# Fitting a nanobody to a Lysobacter DUF4189 protein

A surface that mixes nonpolar side chains, charged groups and exposed backbone poses a chemical problem: a binder must cover the greasy parts without stranding polar groups away from water. This site on a DUF4189 domain-containing protein from Lysobacter spreads that mixture across strands, helices and loops. All structures and outcomes here are computed rather than measured, with shifts in binding reflecting how a structure prediction model rates each interface.

Target sequence: MRVVAWRWPLALALAGACVPAPARAEGVCPPGMLPYRTGNEQACAPAPPNYYPEPAPPREVWGSRWGAVALDGPRGAIGTAHGAASKRQARREAVEDCRAQGGRDCRLQIDYRNQCVAIAVSDSHVHVRPSELKEDAVEHALRECGERGEAHCRSYYAACSLPVRVR

Starting nanobody (VHH): QVQLAESGGGLVQPGGSLRLSCSASGGISDFLYQGWYRQAPGKQRELVASIFDVLGGLTNYADSVKGRFTISRDNVEKRVYLEMNNLKPEDTAVYYCNAKKSADSYWGQGTQVTVSS

Predicted complex (target, then binder):
Amino acid sequence: MRVVAWRWPLALALAGACVPAPARAEGVCPPGMLPYRTGNEQACAPAPPNYYPEPAPPREVWGSRWGAVALDGPRGAIGTAHGAASKRQARREAVEDCRAQGGRDCRLQIDYRNQCVAIAVSDSHVHVRPSELKEDAVEHALRECGERGEAHCRSYYAACSLPVRVR
Amino acid sequence: QVQLAESGGGLVQPGGSLRLSCSASGGISDFLYQGWYRQAPGKQRELVASIFDVLGGLTNYADSVKGRFTISRDNVEKRVYLEMNNLKPEDTAVYYCNAKKSADSYWGQGTQVTVSS
Repeated sequence: MRVVAWRWPLALALAGACVPAPARAEGVCPPGMLPYRTGNEQACAPAPPNYYPEPAPPREVWGSRWGAVALDGPRGAIGTAHGAASKRQARREAVEDCRAQGGRDCRLQIDYRNQCVAIAVSDSHVHVRPSELKEDAVEHALRECGERGEAHCRSYYAACSLPVRVR
Repeated sequence: QVQLAESGGGLVQPGGSLRLSCSASGGISDFLYQGWYRQAPGKQRELVASIFDVLGGLTNYADSVKGRFTISRDNVEKRVYLEMNNLKPEDTAVYYCNAKKSADSYWGQGTQVTVSS
């Protein structure tokens, strides 16, 4: 899968380095110029005054993505889903994953939309924390574990369910 | 790149024993979850045994293998074992090793276990 336009990295890349799109991309002429053919090659020339351009391309449409976490605490089964197209799908997948790990009383702990989640574990507890950024979710989960004074806090899982361009 | 490899499968008579081994390559040492799954012809893949090295060291077994199979882990060698005793014809399947790291799940190629006289 090609890198999907993740808002943060694309925004930073555009702001920090103005690297043009590859030459074979459609619509390669700079603003104010129009494509024309010379021989078998395409080139750009200035637009005439009062030029009425082709209709603008459709604006981007983004679909929400969902994730979920389900847990059977006594059995230590932790089911997860991320990147699902609906809340229902995310919940179902997380419970199914929990059961596939041997869970028998899998209970939904969280569902989330268009953000990230992390799971920290200790010798005794599971900590599930969402956040806008994966790194923050991990930090929050580990901090919750550490503030409770639990033994052997470790990161177990981190994932994001971020919007996907659907058009 | 993590790769899992199973070994120890084979043909055995009913009542016999086998020990499956799963190793991980690629230098990843912090898997907290490993499982053994099996798939018989025409059936869906099912959990056989799992080990979760946190929450006090939890294991789970399918009801059909409890008391006969034992999962264990060697954290130094990064191997997971499935000791299978008192094998029955219904244990015949391809056995797969599974390990999870964060959102990623890794599977081996499978090893055939056949129990027949």

Numbering runs sequentially along each chain, without an antibody scheme. Every change is made in the binder, and each design is compared with the reference, the best design so far.

## Where the CDRs meet the target

What does S50Q+L58V in CDR2 do to the starting design?

Result: Predicted affinity falls sharply. In the reference, Ser50 hydrogen-bonds to the backbone of target Gln101, and Leu58 rests against target Arg75. The variant cannot be placed reliably. Glutamine may be too long for serine's bond, or valine too short to replace leucine, but their effects cannot be separated.

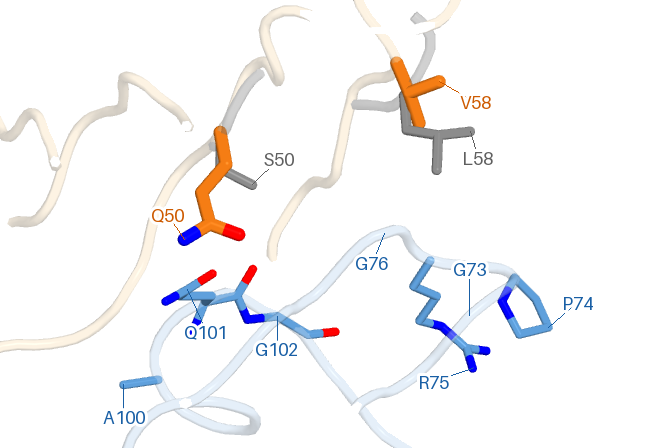
S50Q+L58V laid onto the reference pose near target Arg75 and Gln101, with old side chains gray, new ones orange and target residues blue. Each close-up shows one of several predicted models, with close polar atoms joined by dashes; the discussion ignores those that don't recur across predictions.

How does L32D in CDR1 fare?

Result: The design is predicted to bind far worse. Binder Leu32 lies against target Tyr156, and no dependable pose emerges with aspartate. Putting a charge beside that ring probably sacrifices nonpolar contact while adding the cost of shedding water.

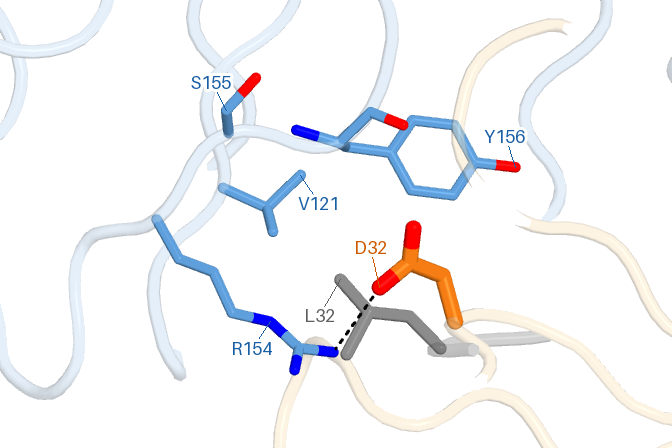
L32D beside target Val121, Arg154 and Tyr156.

What follows from K100P in CDR3?

Result: Predicted affinity decreases greatly. Binder Lys100 forms a salt bridge with target Asp97 and touches target Gln101. Proline cannot supply the charge and may also bend the loop, although the variant's placement is too uncertain to tell which matters.

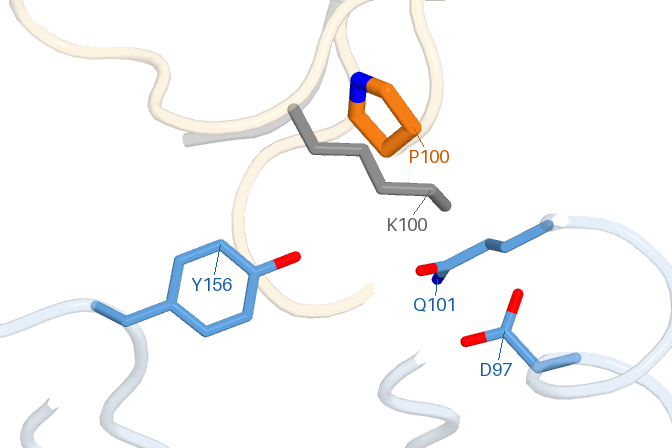
K100P overlaid on the reference pose, with target Asp97, Gln101 and Tyr156.

What is the effect of S102W, further along CDR3?

Result: There is a steep fall in predicted affinity. Binder Ser102 makes a backbone-to-backbone hydrogen bond with target Tyr156 and also bonds to the backbone of target Ala158. Tryptophan yields no trustworthy complex, perhaps because its bulk prevents such a close approach to the strand.

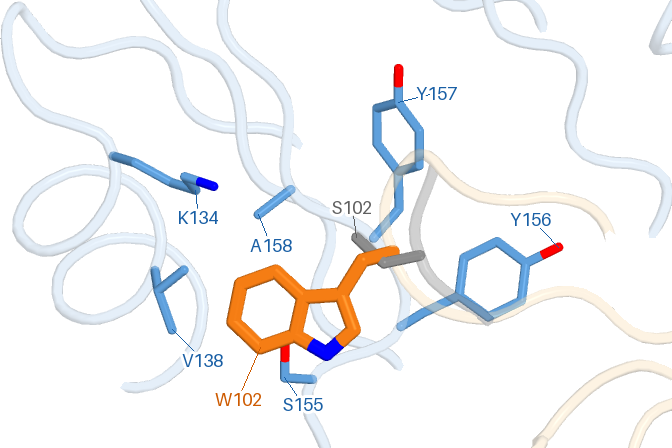
S102W near target Tyr156, Tyr157 and Ala158.

How does CDR2 respond to F52Y+L55T?

Result: This pair is predicted to bind much worse. In the reference, Phe52 covers target Gly76, Ile78 and Tyr156. Binder Leu55 pairs its backbone with target Ser122 and lies along target Ser124, His125 and Val126. Both changes add a hydroxyl where a nonpolar side chain sits, a plausible penalty, but no reliable pose is available to confirm it.

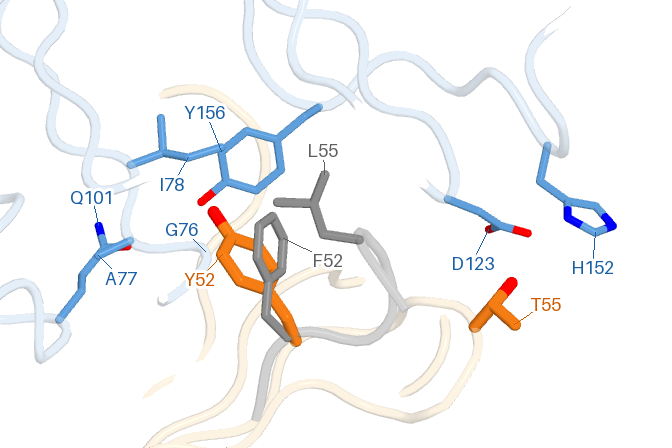
F52Y+L55T laid onto the reference pose near target Gly76, Ile78, Asp123 and Tyr156.

What happens with L32K in CDR1?

Result: Predicted affinity falls a long way. Leucine's contact with target Tyr156 gives way to an undetermined binding mode. Since both charge signs fare badly here, the likely problem is the loss of a fitting nonpolar side chain.

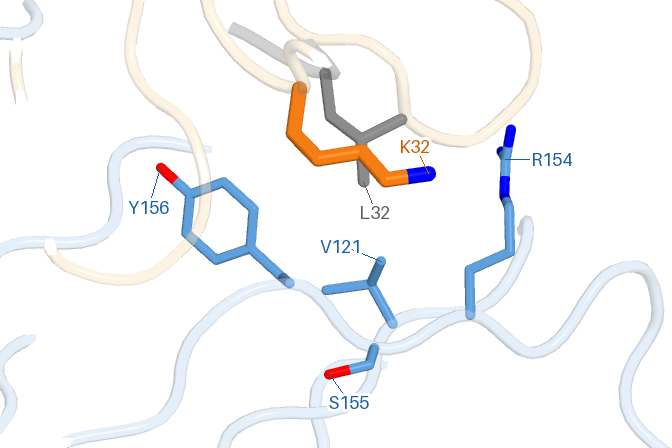
L32K overlaid on the reference pose beside target Arg154 and Tyr156.

Where does S50H+G56D in CDR2 lead?

Result: Predicted affinity decreases sharply, and the starting design remains the reference. Binder Ser50 bonds to the backbone of target Gln101, while binder Gly56 pairs its backbone with target Asp123. The model cannot settle on a pose for the variant. Histidine may crowd the first site, or the new aspartate may repel target Asp123.

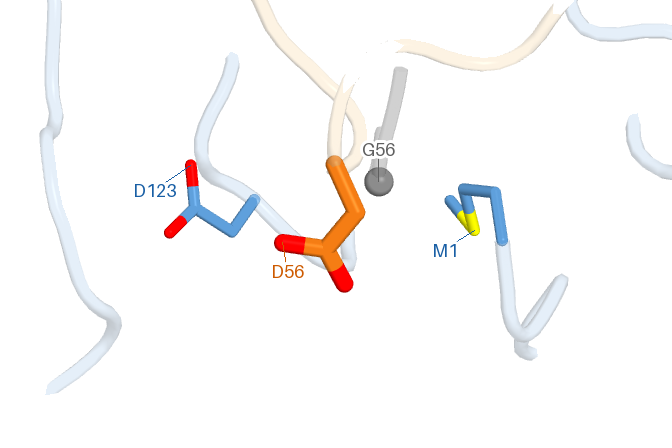
G56D with target Met1 and Asp123.

## Around the target's Tyr156 strand

What does S102D do in CDR3?

Result: Predicted affinity rises, and this design becomes the reference. Binder Asp102 keeps serine's bonds to the backbone of target Tyr156 and Ala158. Elsewhere, binder Val54 gains contact with target Arg154, while binder Tyr37 and Ser50 lose their hydrogen bonds and Leu55 leaves target Ser124. A compact residue seems to fit, but these contacts do not explain the gain.

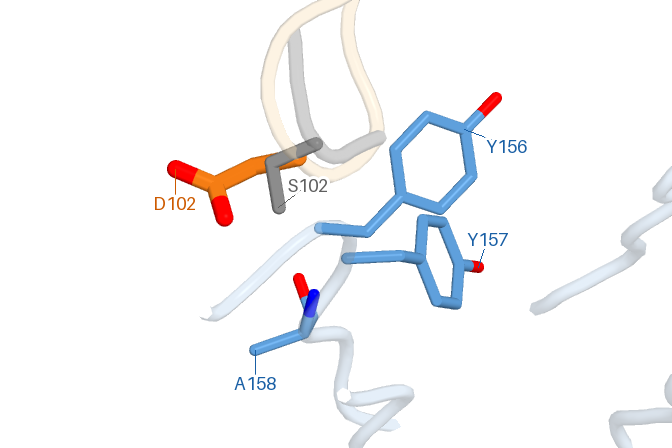
S102D alongside target Tyr156, Tyr157 and Ala158.

How does L32N+V54F, spanning CDR1 and CDR2, compare?

Result: It is predicted to bind far worse. Binder Asn32 still touches target Tyr156 but lacks leucine's contact with target Arg154. Binder Phe54 also leaves that arginine, keeps target Val121 and adds target Gly76, Ile78, Val126 and Tyr156. The binder's Tyr37 and Ser50 bonds return, but its Asp102 loses backbone pairing with target Tyr156. Broader contact alone does not ensure a better prediction.

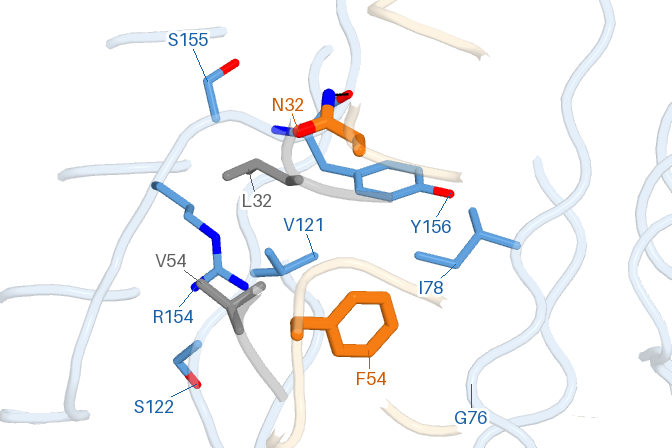
L32N+V54F among target Gly76, Ile78, Val121, Arg154 and Tyr156.

What comes of D102S+A103V in CDR3?

Result: Predicted affinity increases, making this the new reference. The restored Ser102 holds the same backbone bonds. Binder Ala103 touches only target Tyr157, whereas valine also reaches target His82 and Ala159. Because the design differs from the start only by A103V, valine accounts for the gain over the start, probably by filling more space against the strand.

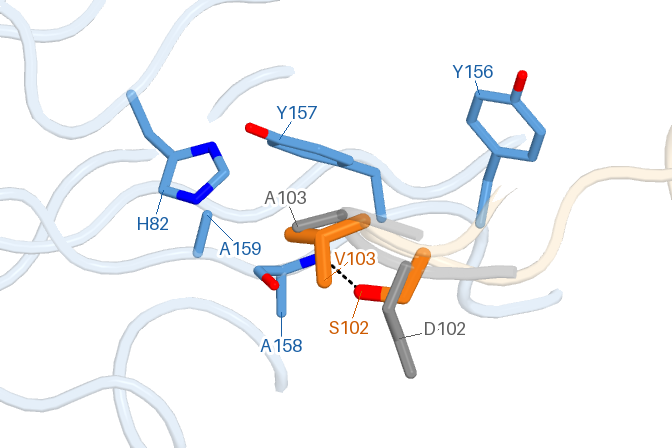
D102S+A103V with target His82 and Tyr156 through Ala159.

## CDR2 and its neighbouring loops

How does L55S+S102R, in CDR2 and CDR3, turn out?

Result: Predicted affinity falls steeply. In the reference, Leu55 lies against target His125 and Val126, and Ser102 bonds to the target's strand. The variant has no credible pose. Serine may cover too little at position 55, or arginine may be too bulky at 102.

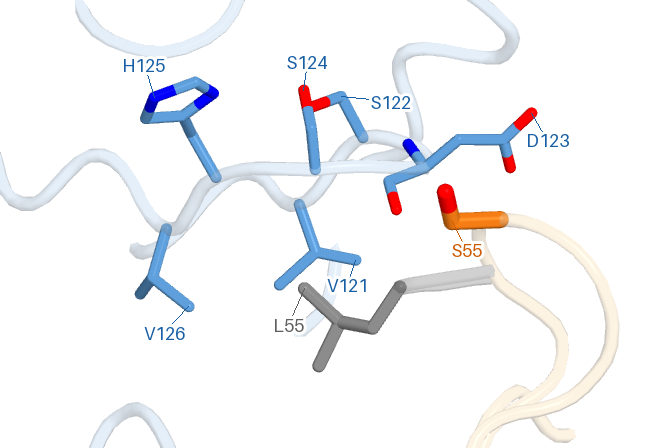
L55S laid onto the reference pose along target Val121 through Val126.

What about L32N+L55F, in CDR1 and CDR2?

Result: The design is predicted to bind much worse. Binder Asn32 gains a bond to the backbone of target Tyr156 but leaves target Arg154. Binder Phe55 spreads onto target Gly76, Asp123 and Ser124, yet the backbone bonds from positions 55 and 56 to target Ser122 and Asp123 disappear. Disturbed loop pairing, the loss of binder Leu32, or both could be responsible.

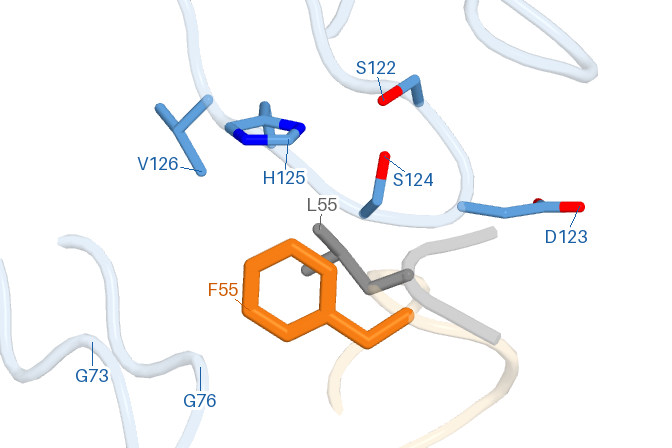
L55F near target Gly76 and Ser122 through Val126.

What does Y33N+V54F do in the same loops?

Result: Predicted affinity rises sharply, and both changes are carried forward. Where binder Tyr33 simply leans on target Tyr156, asparagine keeps that contact and hydrogen-bonds to target Gln101 and Tyr156. Binder Phe54 retains target Val121 and trades target Arg154 for Gly76, Ile78 and Tyr156. Binder Phe52 cedes those last two and picks up target Ala77, while binder Ser50 and Asp53 regain hydrogen bonds.

Neither change is tested alone, so the credit belongs to the pair. The contrast with L32N+V54F suggests that the outcome with phenylalanine depends on the accompanying CDR1 residues.

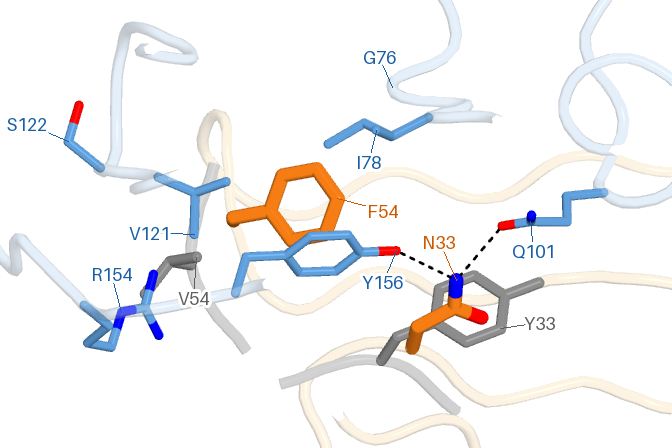
Y33N+V54F among target Gly76, Ile78, Gln101, Val121 and Tyr156.

How does F52S+F54L in CDR2 fare?

Result: A large decrease in predicted affinity follows. The reference's Phe52 covers target Gly76 and Ala77, and its Phe54 fills the adjoining patch around target Ile78 and Val121. With both rings gone, the binder cannot be confidently positioned, plausibly because the smaller side chains leave this surface poorly covered.

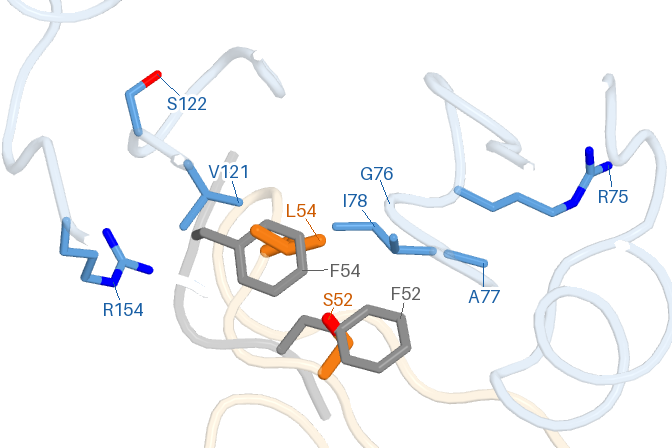
F52S+F54L near target Gly76, Ala77, Ile78 and Val121.

What is the effect of F54Y?

Result: Predicted affinity is essentially unchanged, and the reference keeps Phe54. Tyrosine touches the same target residues and adds a hydrogen bond to the backbone of target Gly76. That bond may only repay the cost of taking the hydroxyl out of water.

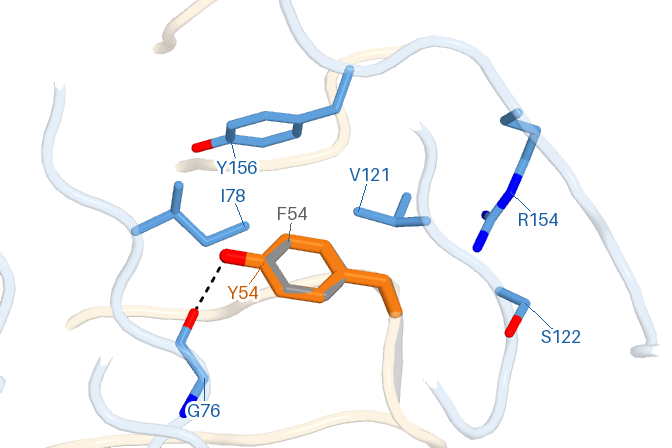
F54Y with target Gly76, Ile78, Val121 and Tyr156.

What happens with L55V, one position along?

Result: Predicted affinity falls greatly. Valine preserves the backbone bond to target Ser122 and touches target Asp123 and Ser124, but loses leucine's contacts with target His125 and Val126. Being nonpolar appears insufficient here without leucine's reach.

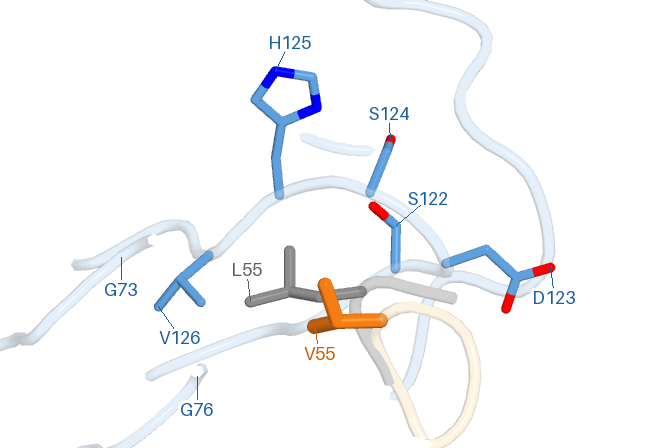
L55V beside target Ser122 through Val126.

How does F52G in CDR2 compare with the reference?

Result: It is predicted to bind far worse. Binder Phe52 sits on target Gly76 and Ala77, whereas glycine makes no lasting contact. The backbone bond from binder Tyr61 to target Arg104 also vanishes. Removing the ring probably leaves a gap, and glycine may loosen the loop.

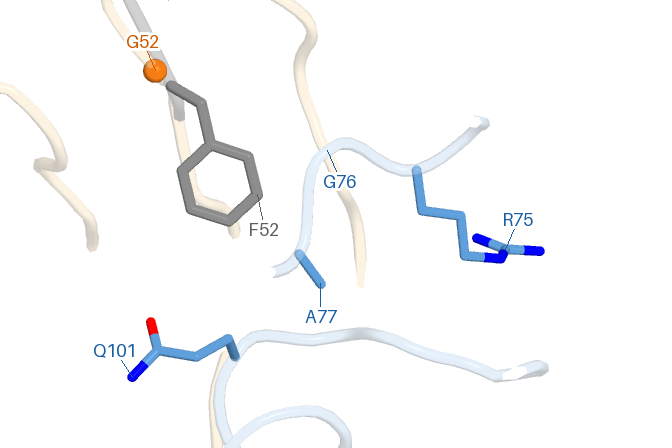
F52G near target Arg75, Gly76, Ala77 and Gln101.

## The whole interface

The best design overall carries Y33N+V54F+A103V and is predicted to bind far better than the start, with a confidently modelled interface.

Final sequence: QVQLAESGGGLVQPGGSLRLSCSASGGISDFLNQGWYRQAPGKQRELVASIFDFLGGLTNYADSVKGRFTISRDNVEKRVYLEMNNLKPEDTAVYYCNAKKSVDSYWGQGTQVTVSS

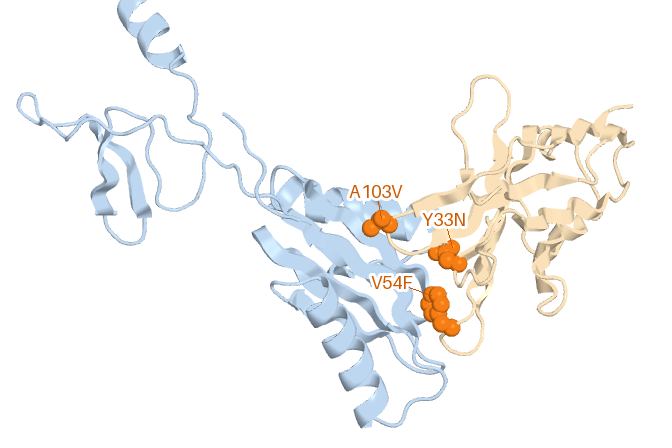
The final complex, with the target pale blue, the binder pale orange and the side chains of Y33N+V54F+A103V as orange spheres.

The predictions favor a nonpolar centre flanked by backbone hydrogen bonds. In the binder's CDR2, that means phenylalanine at 52 over target Gly76 and Ala77, phenylalanine or tyrosine at 54 against target Ile78 and Val121, and leucine at 55 reaching target His125 and Val126. In CDR1, they favor Leu32 against target Tyr156 and a hydrogen-bonding Asn33, the latter tested only alongside an altered position 54. In CDR3, they favor lysine over proline at 100, a compact serine or aspartate at 102, and valine at 103.

The changes to avoid, by these predictions, are charge at binder position 32, bulk at 102, a shorter side chain at 55 and loss of the ring at 52. Binder Ser50, Gly56 and Leu58 also seem worth keeping, though the evidence for them comes only from paired changes.